Scientist: The target is a Rap1a immunity protein domain-containing protein from Pectobacteriaceae: MKRLLLVGLLGMSFSAGAGFYDGNELNQWAESHNRVVLGTATDSDYLNRRQLIGYVAGVFEFGNGYLFCIPSTGNFTVSQVSDVVGKYVMSHPESRSKSALDLSVLALSQAFPCKNKK

The starting minibinder is: DKEDFKELKEFFKESKKELKKLKDNEEEYKEAYKEVFKEMKKFKKKFLEKFSKDKKEYKKFLNNLTPYFLFFYLEYEAFLEKQ

Colleague: All structures and binding changes here are computed predictions, not lab measurements.

Scientist: The first step is F12Y+K16H, in binder helix 1. F12 has no steady target contact, and K16 grazes target L6 through L10. Is this a downgrade from the start?

Colleague: Yes, a large predicted downgrade, with no reliable pose. Such faint contacts don't explain it. The start remains our reference, the best design so far.

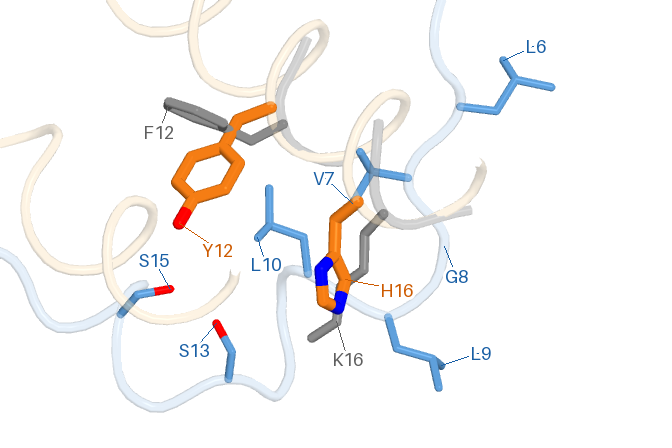
F12Y+K16H laid onto the earlier pose near target L6 through L10, with old side chains gray, new ones orange and target residues blue. Dashes in these pictures mark polar contacts in a single prediction; the description keeps to bonds found in a majority of the models.

Scientist: Binder K42, in helix 2, has no steady target partner. After K42D, is binding more or less avid?

Colleague: Far less avid, by prediction, and the binder can't be placed with confidence. Charge reversal may matter, but the contacts offer no explanation. We keep K42.

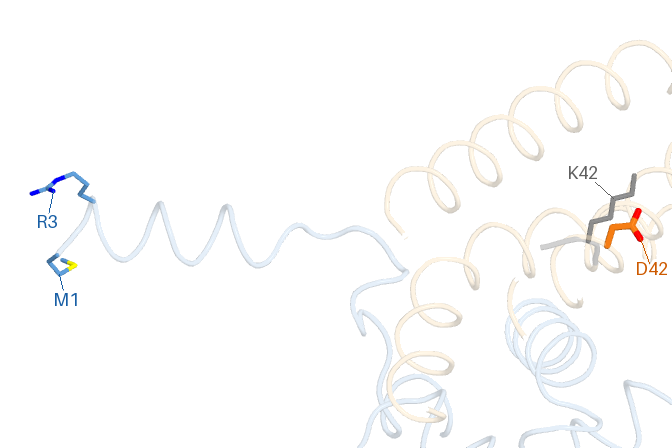
K42D, with target M1 and R3.

Scientist: Binder L48, in helix 2, rests on target Y66. Y58, in helix 3, touches target Y66 and L67 and hydrogen-bonds to F62's backbone. Is the effect of L48I+Y58D positive, negative or null?

Colleague: Strongly negative for predicted affinity, leaving no credible pose, so both are dropped. Replacing a ring with a charge beside hydrophobic residues is plausibly costly, but neither swap is isolated.

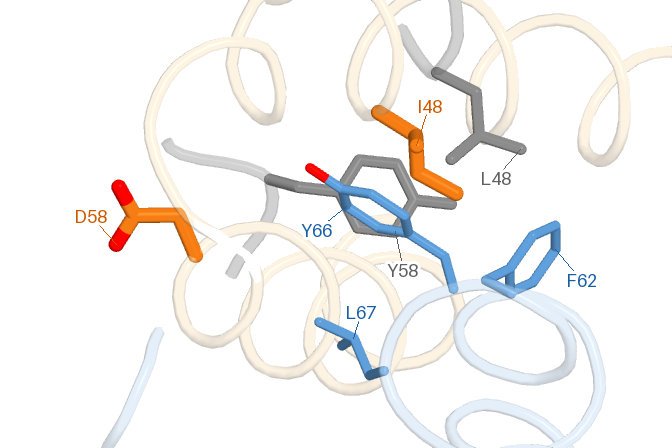
L48I+Y58D laid onto the earlier pose, with target F62, Y66 and L67.

Scientist: Binder L70, in helix 3, lies against target Y21 and G54. Tighter or looser after L70Q?

Colleague: Tighter, as modelled, making this the reference. The pose shifts, and glutamine meets target G54 and Y55 while hydrogen-bonding to Q51's backbone and side chain. Those bonds may outweigh binder K41's lost salt bridge to target E61.

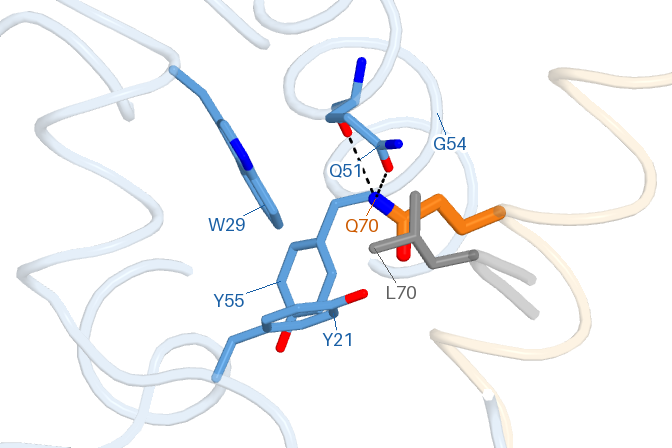
L70Q, with target Y21, Q51, G54 and Y55.

Scientist: K55R+Q70E changes that glutamine and binder K55, which touches target Y66 and L67 from helix 3. Do we lose affinity?

Colleague: Yes, predicted affinity falls sharply, with no dependable pose. Glutamate lacks the amide's hydrogen-bond donor, though arginine could also be responsible. Neither is kept.

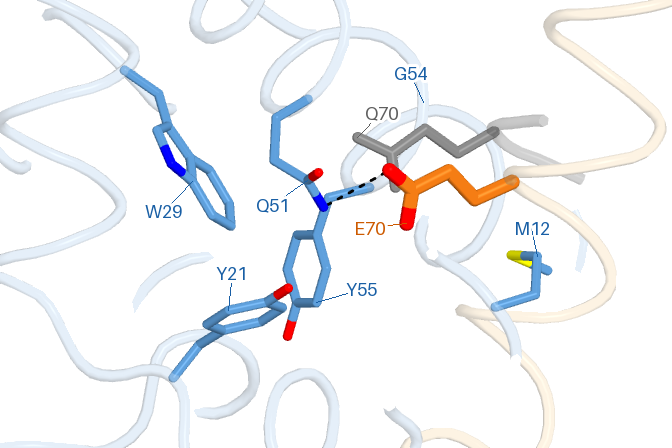
Q70E, with target Y21, Q51, G54 and Y55.

Scientist: Binder N63, in helix 3, touches target L101. Is N63K a downgrade?

Colleague: No, essentially a lateral move in the prediction. In a shifted pose, lysine touches target S99 and L101 and forms a salt bridge with D102, perhaps too exposed to add much. The reference stands.

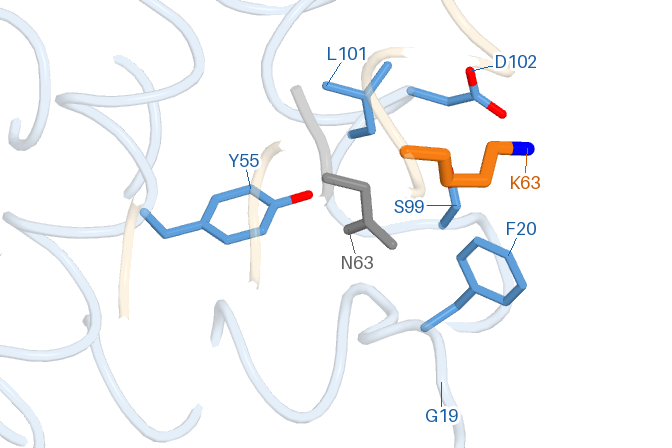
N63K, with target S99, L101 and D102.

Scientist: Binder F69, in helix 3, covers target A57, G58, E61 and F62. More or less avid after F69Y?

Colleague: More avid, the prediction suggests, and this becomes the reference. Tyrosine keeps those contacts, while binder K44 gains a salt bridge to target E61. The hydroxyl may suit this patch's polar edge.

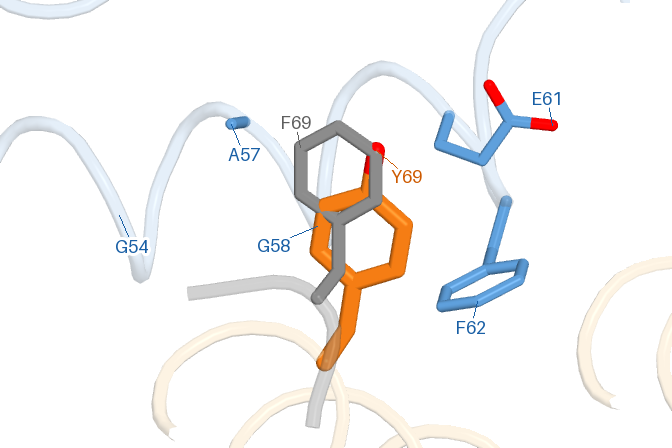
F69Y, with target A57, G58, E61 and F62.

Scientist: Binder K16 now has no steady target contact. What is the effect of K16H alone?

Colleague: Null for predicted affinity, so K16 stays. Histidine finds no partner either. The pose shifts, with binder Y68 reaching target F14 and binder K44 losing its salt bridge.

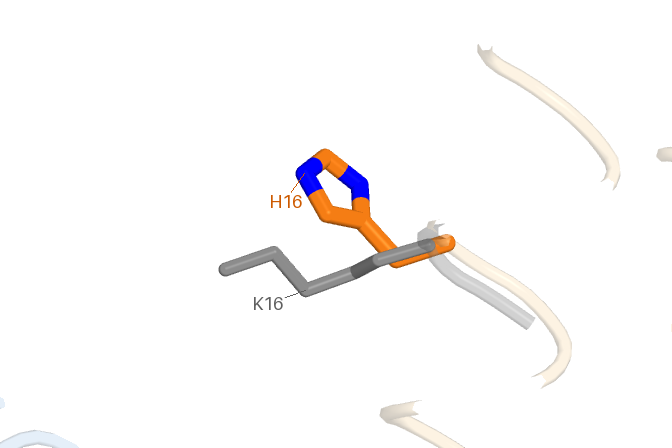
K16H, with the old binder laid onto the new pose and no target residue close enough to draw.

Scientist: Binder L48 still rests on target Y66. Tighter or looser after L48F?

Colleague: Looser, as modelled, so leucine stays. Phenylalanine touches target Y66 and binder P67 reaches target G19, but binder F51 loses its backbone hydrogen bond to Y66, and binder M40 leaves target F62. The ring may crowd this corner.

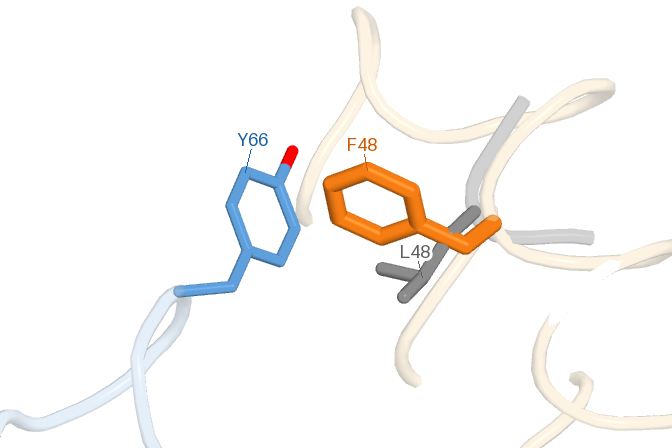
L48F, with target Y66.

Scientist: Binder T66, in helix 3, sits against target Y55 and G58. If we make T66A, do we lose affinity?

Colleague: No, predicted affinity is kept. The pose shifts and alanine retains only target Y55. Binder P67 now touches it too, perhaps offsetting the smaller side chain and binder K44's lost salt bridge. The reference is unchanged.

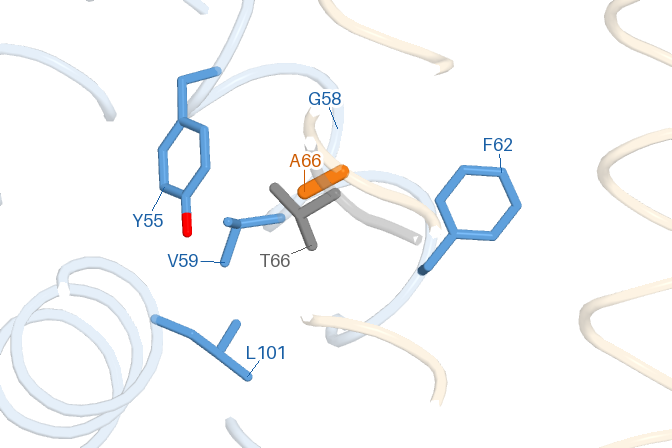
T66A, with target Y55, G58 and V59.

Scientist: Binder K9, in helix 1, brushes target A16, and binder N63 touches target G19 and L101. Is K9R+N63K a downgrade?

Colleague: No, a predicted upgrade, and both enter the reference. The pose shifts, R9 has no steady contact, and K63 touches target L101 and pairs with D102. N63K alone made that bridge earlier without benefit, so neither swap can take sole credit.

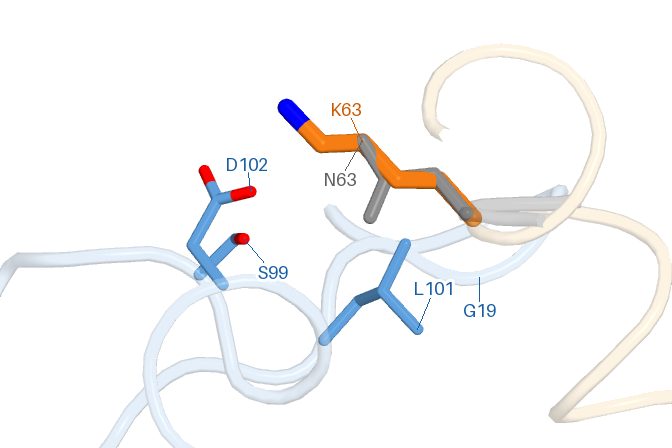
N63K, with target G19, S99, L101 and D102.

Scientist: Binder Y73, in helix 3, lies over target I53, G54 and A57. More or less avid after Y73F?

Colleague: Apparently neither; predicted binding looks unchanged. Phenylalanine makes the same contacts, suggesting the hydroxyl is dispensable. We retain Y73.

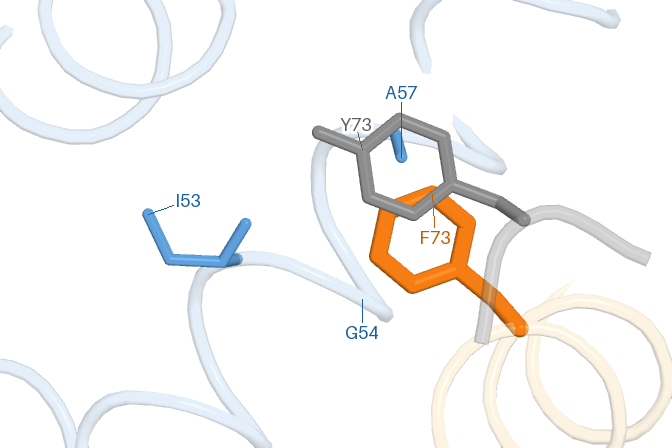
Y73F, with target I53, G54 and A57.

Scientist: Binder P67, in helix 3, touches target Y21 and Y55. Is P67Q positive, negative or null?

Colleague: Positive for predicted affinity, giving a new reference. Glutamine contacts target F20, Y21 and Y55 and hydrogen-bonds to the backbone of G19 and Y21. Binder K63 and N64 also reach F20, though K63's salt bridge goes. The amide probably secures this target loop, and removing proline may steady the helix.

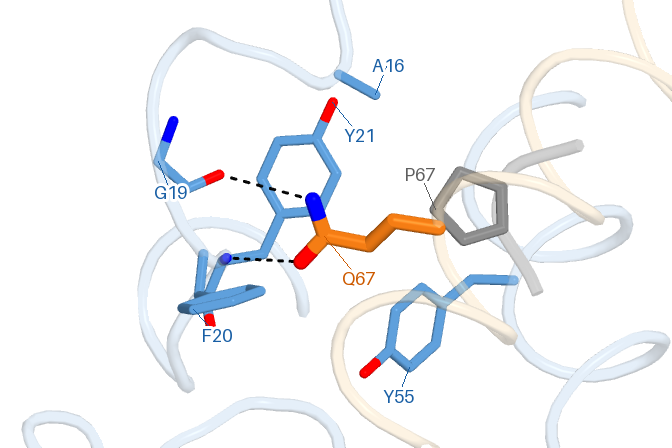
P67Q, with target G19, F20, Y21 and Y55.

Scientist: Binder Q70 still hydrogen-bonds to target Q51. Tighter or looser after reverting it with Q70L?

Colleague: Neither, really, as modelled, so Q70 stays. Leucine nestles against target Y21, Q51, G54 and Y55, and binder Y73 and E77 reach target R50. In this background, packing may make up for the lost hydrogen bonds.

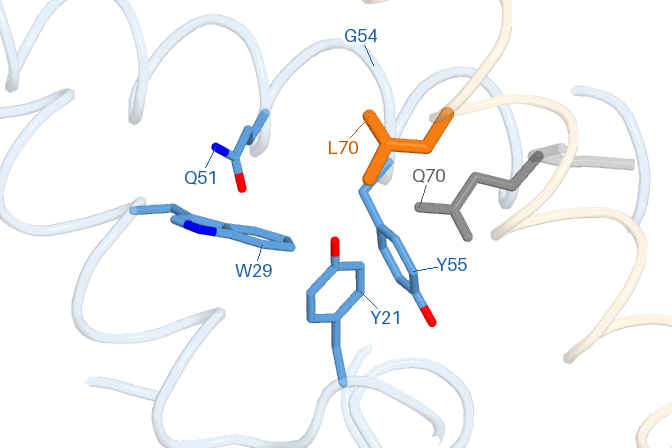
Q70L, with target Y21, Q51, G54 and Y55.

Scientist: Binder F12 still lacks a steady partner. Do we lose affinity with F12Y alone?

Colleague: No, predicted affinity holds, and so does the reference. Tyrosine only skims target F14. Both swaps from the first step are thus tolerated singly in later designs, so that loss may reflect their combination or the starting background.

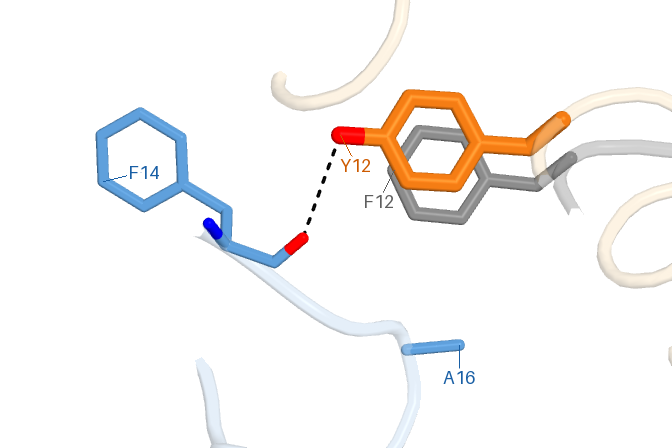
F12Y, with target F14 and A16.

Scientist: Binder K63 touches target F20 and L101, while binder Q70 bonds to target Q51. Is K63N+Q70L a downgrade?

Colleague: No, a predicted lateral move, and neither is adopted. The pose shifts, asparagine keeps target L101 and hydrogen-bonds to A18's backbone, and leucine packs as before. Binder N64 leaves target F20, so gains and losses may cancel.

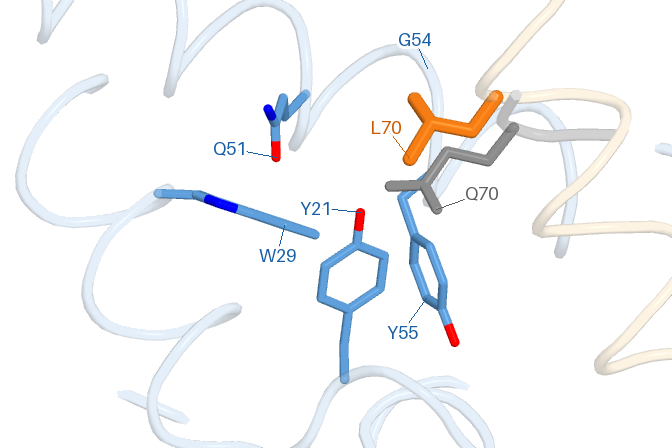
Q70L, with target Y21, W29, Q51, G54 and Y55.

Scientist: In helix 3, binder L62 touches target F62 and L101, and binder T66 meets target Y55, G58 and V59. More or less avid after L62M+T66V?

Colleague: More avid, by prediction, and both join the reference. Methionine keeps leucine's partners and adds target V59, G63 and L67, while valine keeps threonine's. Flexible reach and the loss of a hydroxyl may both suit this hydrophobic patch, but their shares can't be separated.

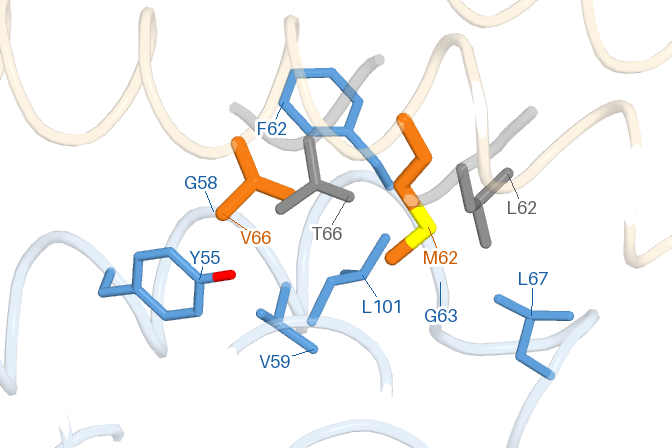
L62M+T66V, with target Y55, V59, F62, L67 and L101.

Scientist: Binder K55 lies along target Y66 and L67, and binder Q70 bonds to target Q51. What is the effect of K55L+Q70L?

Colleague: Null, as computed, so the reference stands. L55 keeps only target L67, and binder F51, S52 and Y58 lose contacts with target Y66. L70's packing and renewed contacts with target R50 may compensate.

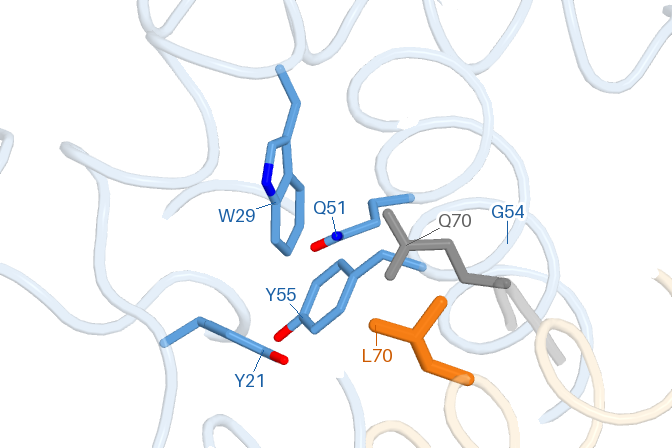
Q70L, with target Y21, Q51, G54 and Y55.

Scientist: Binder E77, in helix 3, just grazes target R50. Tighter or looser after E77A?

Colleague: Neither, in the prediction. Alanine also grazes R50, suggesting the charge contributes little here. E77 stays.

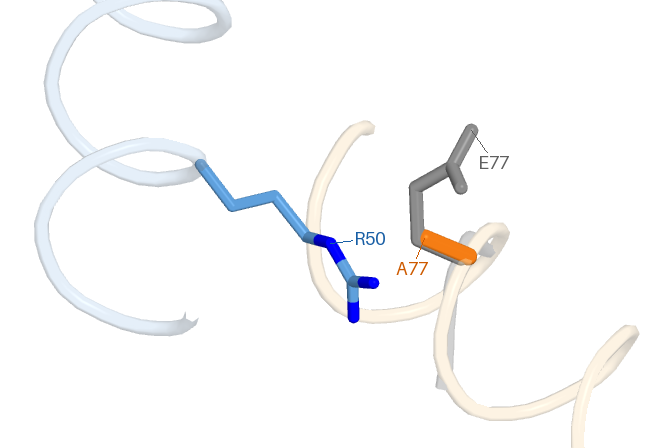
E77A, with target R50.

Scientist: Which design is best overall?

Colleague: The one carrying K9R+L62M+N63K+T66V+P67Q+F69Y+L70Q, predicted to bind far better than the start, with a confidently modelled interface: DKEDFKELREFFKESKKELKKLKDNEEEYKEAYKEVFKEMKKFKKKFLEKFSKDKKEYKKFMKNLVQYYQFFYLEYEAFLEKQ

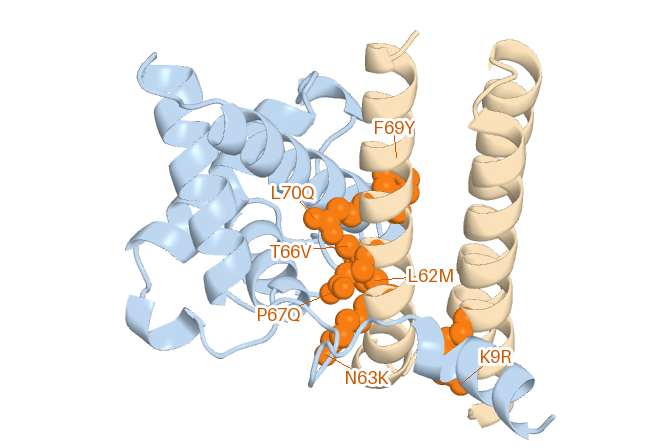
The final complex, with the target pale blue, the binder pale orange and side chains that differ from the start as orange spheres.

Scientist: So what does this target want from a binder?

Colleague: The predictions favor helix 3 lying along the target helix from R50 to G63. They favor hydrophobic side chains at binder 62 and 66, methionine and valine together, and rings at 69 and 73 over the target's small G54, A57 and G58. Tyrosine is preferred at 69, while either tyrosine or phenylalanine serves at 73.

They also favor glutamine at binder 67, bonding to the backbone of the target's G19 to Y21 loop. Glutamine at binder 70 helps early, though leucine matches it later, and 63 accepts lysine or asparagine.

Around target Y66, they favor keeping binder L48 and Y58 and avoiding a bulky ring at 48. Be wary of acids at binder 42, 58 and 70, and of F12Y+K16H together. All accompany large predicted losses, though only for K42D is a single swap shown to be responsible.